Designing a minibinder against a DUF4864 domain-containing protein

Target, a DUF4864 domain-containing protein: MFRTVKIVAALVVLGTGAQAQDASIEDVITSQLQAFVDRDVAQAWEYASPMIQGMFGTPENFGLMVRTGYPMVWDNSDVQFLDRTEFQSRTRQEVQVQGPGGLFYILDYQMIETPNGWQINSVQVIPAPEVFS

Starting binder: SEEARIKARRLKNILREIKKELEEEGKEDEVDESVYDMLYIFYVNNPDAIKILKENIEKREKVLEYEDLSPEEREEYEIFVEINKRILAALEA

In silico complex, binder last:
């Protein structure tokens, strides 16, 4: 906040700072899904948790993983939020999307709350792939 | 190809082994279940897998050596590095 005049004025005038600080689970998931549609992998990367970022190393590798393994995330549409459950400080959000070919998928997002807000810690396609299911 | 099938089997086996080892250590919460699927999908037929794994390992080892990490952060990075090294070894065999 080294340019406090601009940020303070925006916060005072609109009160939108509270909204940005409290971006909901739905806002985070929607924003990342839109970032993939926009091919803004750097932006999509910012919603990924430290664990995901650690495993894949760069936004480009993360984007490649999503493009190759999660085409319904990479080319998503018709996003519908379903059930949300909480267990032991973890929140899981089910989301229906329409993917390539017009097929519908259920995605299970694990969300974690960090000092930087909600972040996406994992995504599972339901039913799970046979490899580890 | 036959070589591709052998590497896919090695990758699958090493990821199952890693998951089991973390469970036995009481650390199953360090890596969400679905991350193993993500790692398999990403590396199983990735022509750049070896290069990417080596780059990720080097980057994280520099962080472990030169950054001032909390105990929790250090453990996470060590787990990430170990996972990447195990995958690398399975694909290089």
């Amino acid at each position: 906040m080294f340019r406090t005049v601009k940020i303070v004025a925006a916060l005072v005038v609109l009160g939108t700072g509270a909204q940005a600080q409290d971006a909901s689970i739905e806002d985070v998931i929607t924003s990342q899904l839109q970032a993939f549609v926009d091919r803004d992998v750097a932006q999509a990367w910012e919603y990924a948790s430290p664990m995901i970022q650690g495993m894949f190393g760069t936004p480009e590798n993360f984007g490649l993983m999503v493009r190759t393994g999660y085409p319904m995330v990479w080319d998503n549409s018709d996003v519908q939020f379903l059930d949300r459950t909480e267990f032991q400080s973890r929140t899981r959000q089910e989301v229906q999307v329409q993917g390539p070919g017009g097929l519908f998928y259920i995605l299970d997002y694990q969300m974690i709350e960090t000092p930087n807000g909600w972040q996406i810690n994992s995504v599972q396609v339901i039913p799970a792939p046979e490899v580890f299911s | 190809s036959e070589e591709a099938r052998i590497k896919a089997r090695r990758l699958k086996n090493i990821l199952r082994e890693i998951k089991k080892e973390l469970e036995e250590e009481g650390k199953e919460d360090e890596v969400d279940e679905s991350v193993y699927d993500m790692l398999y999908i990403f590396y199983v037929n990735n022509p750049d897998a070896i290069k990417i794994l080596k780059e990720n390992i080097e980057k994280r080892e520099k962080v472990l050596e030169y950054e001032d990490l909390s105990p929790e952060e250090r453990e996470e990075y060590e787990i990430f590095v170990e996972i990447n090294k195990r995958i690398l070894a399975a694909l290089e065999a």

All structures and binding outcomes described here were predicted by computation, and none was measured in an assay.

1. Met38Thr + Phe42Ile was checked in silico and looked like a large downgrade from the starting design, the first incumbent. On binder helix 2, Met38 had nestled among target Ile52, Phe56, Met65, Tyr70, Ser122 and Val123, while Phe42 had met target Phe56, Asn61, Leu64 and Met65. The variant could not be placed reliably. Smaller, beta-branched side chains may have fitted this mostly nonpolar surface poorly.

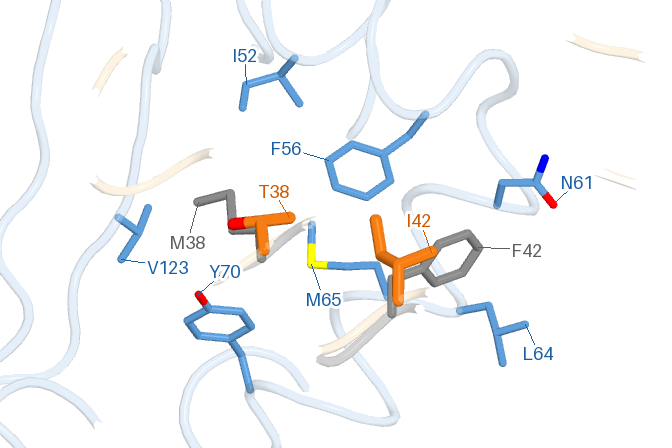
Met38Thr + Phe42Ile laid onto the earlier pose, with old side chains gray, new ones orange and target residues, including Phe56, Met65 and Tyr70, blue. Dashes in these pictures mark polar contacts in a single prediction; the discussion ignores those that don't recur across predictions.

2. Consider Glu33Asn + Met38Arg. Relative to the incumbent, predicted affinity was sharply lowered. Binder Glu33, on helix 2, had made no lasting contact, so suspicion fell on Arg38, which would bring a charge into a hydrophobic pocket. No dependable pose emerged to confirm this.

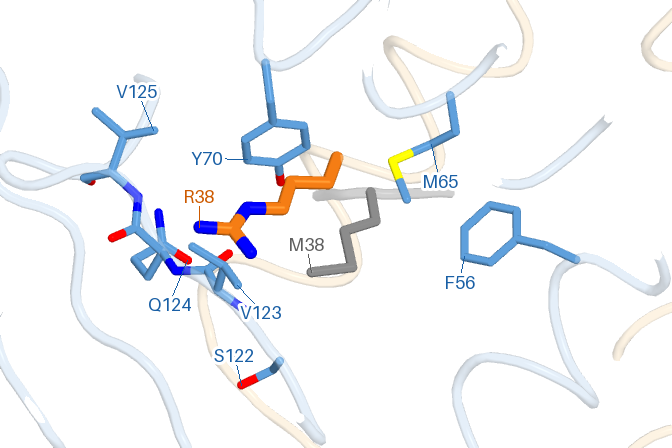
Met38Arg laid onto the earlier pose, near target Phe56, Met65, Tyr70 and Val123.

3. After Leu15Asn + Asp37Tyr, the binder was predicted to hold the target far more loosely than the incumbent did. Leu15 on binder helix 1 had rested against target Phe132, and Asp37 on helix 2 had only grazed target Gln124 and Phe132. The variant's placement was uncertain. A lost nonpolar contact or crowding by tyrosine could have been responsible.

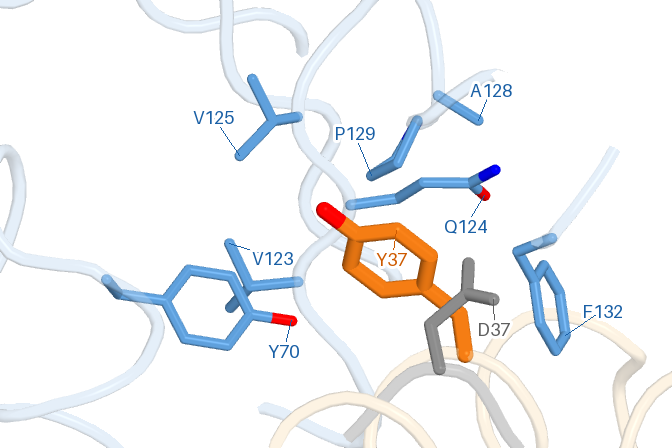
Asp37Tyr near target Tyr70, Gln124, Pro129 and Phe132.

4. Checked in silico, Leu15Lys + Asp32Leu looked like a downgrade. Binder loop residue Asp32 had formed a salt bridge with target Arg92 and hydrogen bonds with Gln110 and Ser122. Neither new residue kept a stable contact, and the pose shifted. Replacing binder Leu15 had again cost its contact with target Phe132, a plausible cause, though not an isolated one.

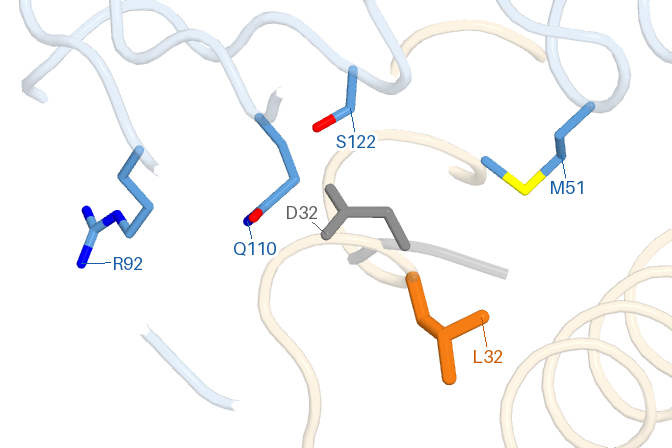
Asp32Leu beside target Arg92, Gln110 and Ser122.

5. Consider Asp32Glu + Phe42Leu. Predicted affinity was raised, and the variant became the incumbent. Binder Glu32 kept the hydrogen bond to target Gln110 but lost the bridge to Arg92, while Leu42 retained all of phenylalanine's partners. Binder Val35 gained packing against target Phe56, and binder Ile41 against target Met65, suggesting that helix 2 had settled more snugly.

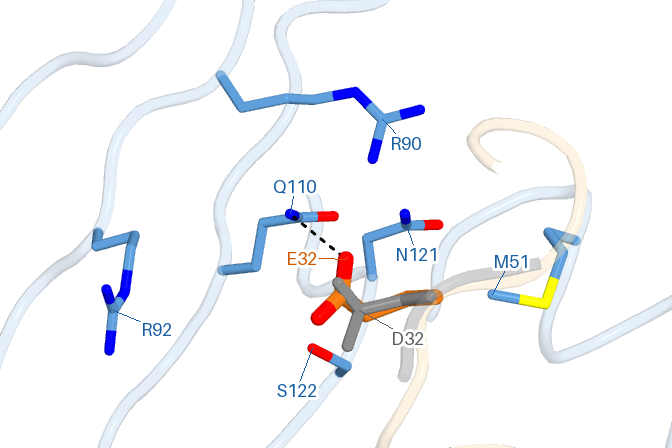
Asp32Glu among target Arg90, Arg92, Gln110 and Ser122.

6. After Glu33Asp + Ser34Gly, the binder was predicted to hold on more tightly, and both mutations were carried forward. On binder helix 2, Ser34 had hydrogen-bonded to the backbone of target Val123 and leaned on Gln124. Gly34 only brushed that strand, as did Asp33. Binder Lys12 and Arg16 gained contacts with target Val131. Removing a side chain may have eased the helix's approach, although Asp33 could have contributed.

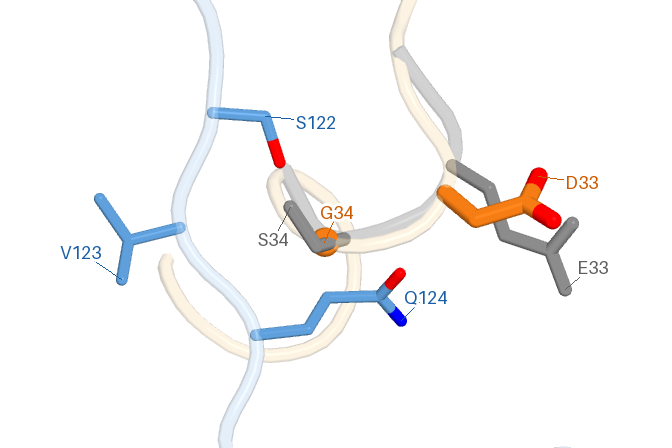
Glu33Asp + Ser34Gly opposite target Ser122, Val123 and Gln124.

7. Gly34Leu + Ile52Ser looked like a severe downgrade in silico. Binder Leu34 pressed against target Ser122 and Gln124, while Ser52 on binder helix 3 gave up most of isoleucine's contact with target Asn61. Binder Lys12 and Arg16 lost their hold on target Val131 and Phe132. Bulk at position 34 may have wedged the partners apart, but the lost isoleucine could also have mattered.

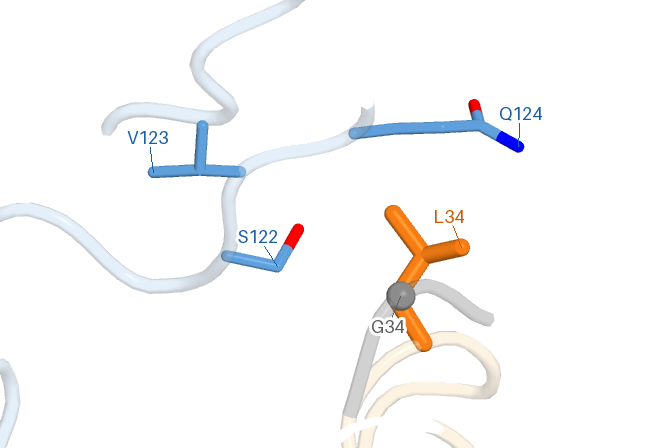
Gly34Leu opposite target Ser122, Val123 and Gln124.

8. Consider Glu30Lys + Phe80Met. Computed affinity rose, giving a new incumbent. Binder loop position 30 only skimmed target Met51, before and after. On binder helix 4, Met80 covered target Met51, Gly54 and Met55 just as phenylalanine had. A flexible side chain might suit this methionine-rich patch, but the contacts did not explain the gain.

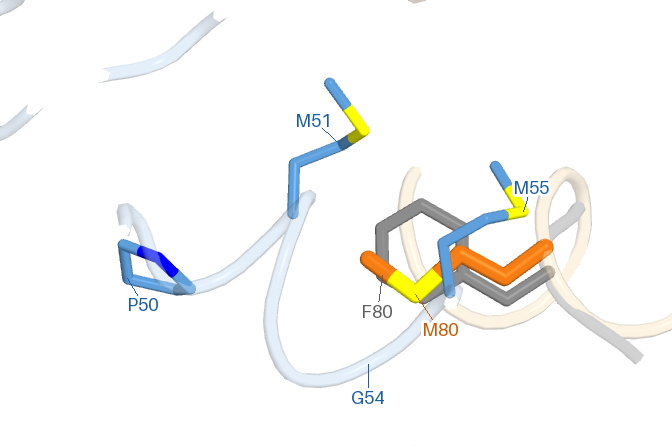
Phe80Met beside target Met51, Gly54 and Met55.

9. After Asn56Val + Arg60Leu, the modelled binder held the target more tightly and replaced the incumbent. On binder helix 3, Val56 gave up asparagine's hydrogen bond to the backbone of target Phe56 for glancing contacts nearby. Leu60 lay against target Gly54, as arginine had. No new contact accounted for the improvement, though nonpolar side chains generally cost less to remove from water.

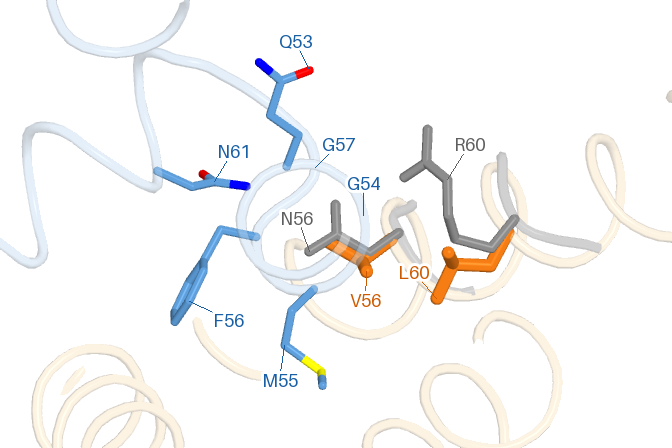
Asn56Val + Arg60Leu near target Gly54, Phe56, Gly57 and Asn61.

10. Checked in silico, Lys12Ile + Ile41Gln looked like a wash, and the incumbent stayed. Ile12 on binder helix 1 kept lysine's contact with target Val131. Gln41 on helix 2 retained target Gly69 and Tyr70 but lost Met65 and Thr68. Gains elsewhere, including a hydrogen bond from binder Asp37 to target Tyr70, may have compensated.

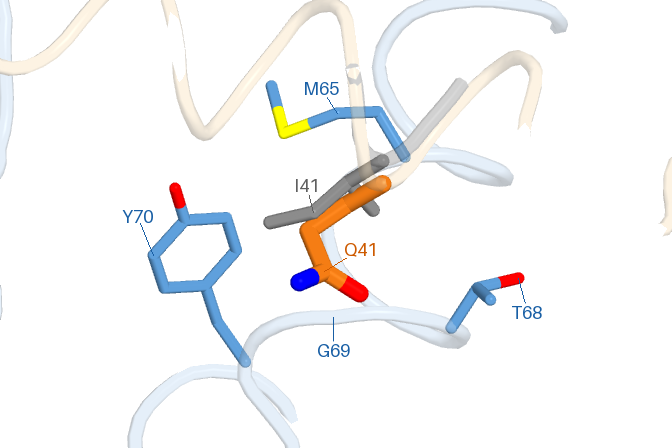
Ile41Gln near target Met65, Thr68, Gly69 and Tyr70.

11. Consider Asp29Gly + Asp37Glu. Predicted affinity was essentially unchanged, so neither was kept. Binder loop residue Asp29 had formed a salt bridge with target Arg90, which Gly29 replaced with a backbone hydrogen bond. Binder Glu37 preserved the hydrogen bond to target Gln124 and the packing against Pro129 and Phe132 that Asp37 had by then acquired. Either acid apparently served.

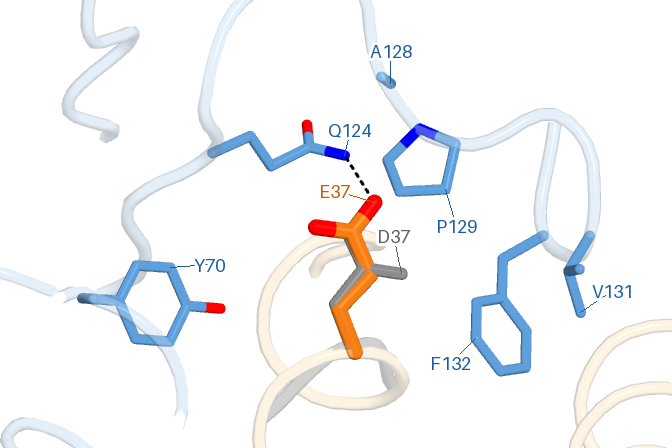
Asp37Glu beside target Gln124, Pro129 and Phe132.

12. After Val35Ile + Leu60Asn, the binder was expected to hold on about as tightly as the incumbent, which remained. Ile35 on binder helix 2 reached target Ile52 and Ser122 in addition to Met55. Binder Asn60 exchanged packing against target Gly54 for a hydrogen bond to its backbone. Contacts were lost elsewhere, including binder Tyr40 with target Val131, perhaps cancelling the gains.

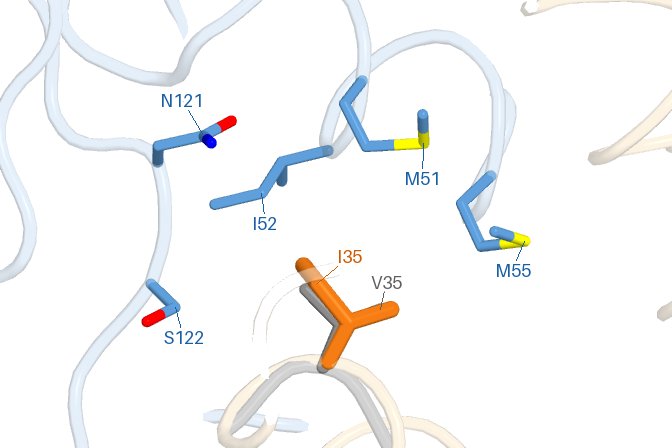
Val35Ile among target Ile52, Met55 and Ser122.

13. Glu32Gln + Leu39Phe was checked in silico and looked like a major downgrade. The incumbent's Glu32 had a salt bridge to target Arg90 and a hydrogen bond to Asn121, whereas Gln32 bonded to target Gln110 instead. On binder helix 2, Leu39 had touched target Met55 and Phe56, but Phe39 reached only Met55. Binder Asp37 and Ile83 also lost contacts, suggesting that the larger ring had disturbed the fit.

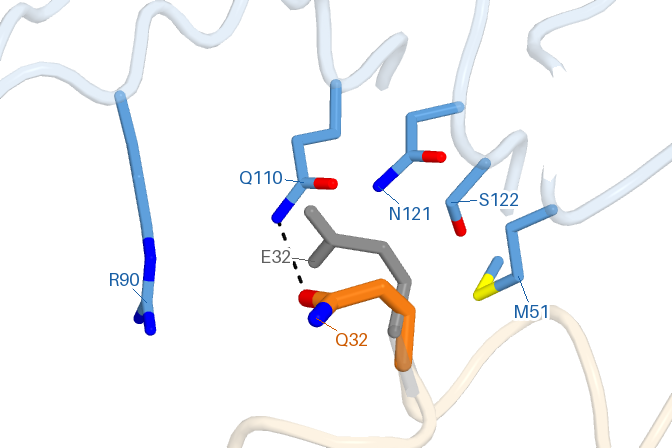
Glu32Gln near target Arg90, Gln110, Asn121 and Ser122.

14. Consider Met80Glu + Ile83Val. Computed affinity was neither clearly raised nor lowered, and the incumbent stood. On binder helix 4, Glu80 still lay across target Met51, Gly54 and Met55, and Val83 still met Met55. This patch seemed tolerant, perhaps because glutamate could pack with its carbon chain while leaving its charge in water.

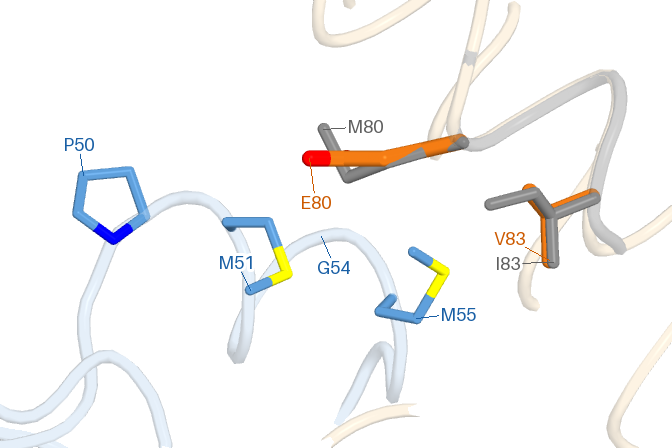
Met80Glu + Ile83Val beside target Met51, Gly54 and Met55.

15. After Lys30Ile + Glu32Leu, the predicted hold was about as tight as the incumbent's, and neither mutation was adopted. Binder position 30 still only grazed target Met51. Binder Leu32 lost the salt bridge and hydrogen bond but stayed against target Gln110, Asn121 and Ser122. The charge therefore seemed dispensable, pointing toward Leu15Lys and Leu39Phe as the costlier mutations in trials 4 and 13, though neither was tested alone.

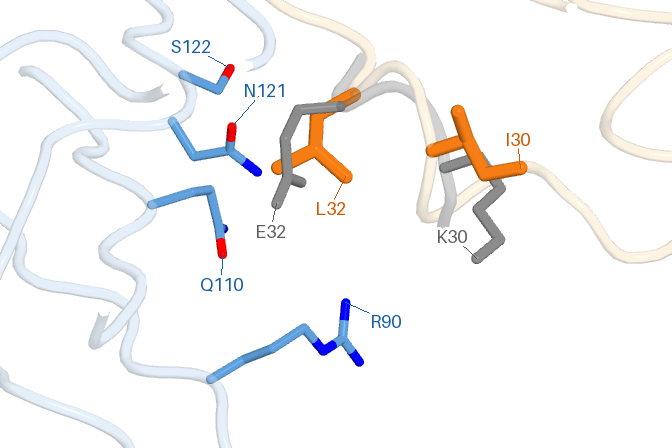
Lys30Ile + Glu32Leu with target Arg90, Gln110, Asn121 and Ser122.

16. In silico, Tyr36Glu + Asp37Ala looked like a downgrade. On binder helix 2, Tyr36 had rested on target Phe132, while Glu36 found no steady partner. Ala37 lost aspartate's contacts with target Gln124, Pro129 and Phe132 and merely brushed Tyr70. Binder Lys12 and Leu15 also let go of target Val131 and Phe132, so a loosened grip on the target's C-terminal tail was the likely cause.

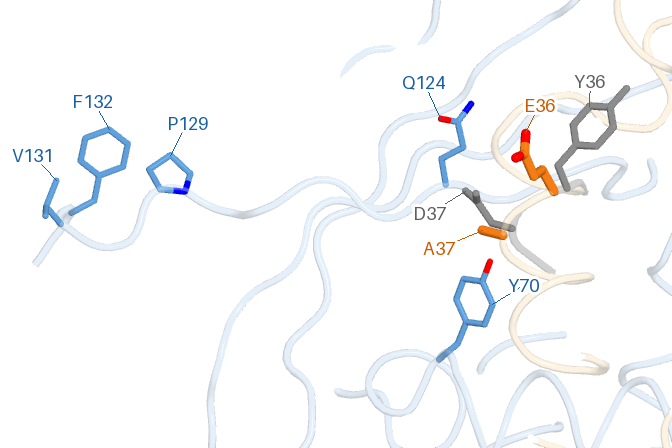
Tyr36Glu + Asp37Ala near target Gln124, Pro129 and Phe132.

The best design overall was the incumbent from trial 9, predicted to bind far better than the start. It carried Glu30Lys + Asp32Glu + Glu33Asp + Ser34Gly + Phe42Leu + Asn56Val + Arg60Leu + Phe80Met.

Final binder: SEEARIKARRLKNILREIKKELEEEGKEDKVEDGVYDMLYILYVNNPDAIKILKEVIEKLEKVLEYEDLSPEEREEYEIMVEINKRILAALEA

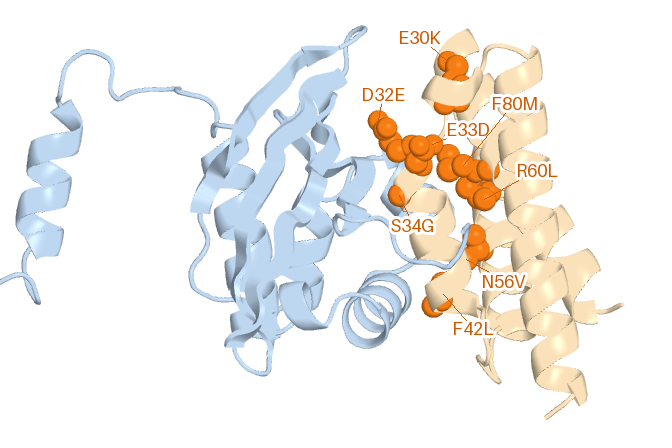
The final complex, with the target pale blue, the binder pale orange and side chains that differ from the start as orange spheres.

The predictions favored an interface carried by binder helix 2, although paired mutations left each individual preference an inference. Binder Met38, Leu39 and Leu42 supplied nonpolar, nonaromatic side chains to the surface around target Met55, Phe56, Met65 and Tyr70. Glycine suited binder position 34, where the final backbone hydrogen-bonded to target Ser122. Binder Leu15, Tyr36 and an acid at 37 held the target's tail at Phe132, with the acid also bonding to target Gln124.

The periphery allowed more choice. Binder Val56, Leu60 and Met80 arrived in favored pairs, yet position 60 also accepted asparagine, 80 accepted glutamate, and 32 accepted either glutamate or leucine. The predictions disfavored binders carrying threonine or arginine at 38, bulk at 34, phenylalanine at 39, a polar or charged residue at 15, tyrosine at 37, or the joint loss of Tyr36 and Asp37.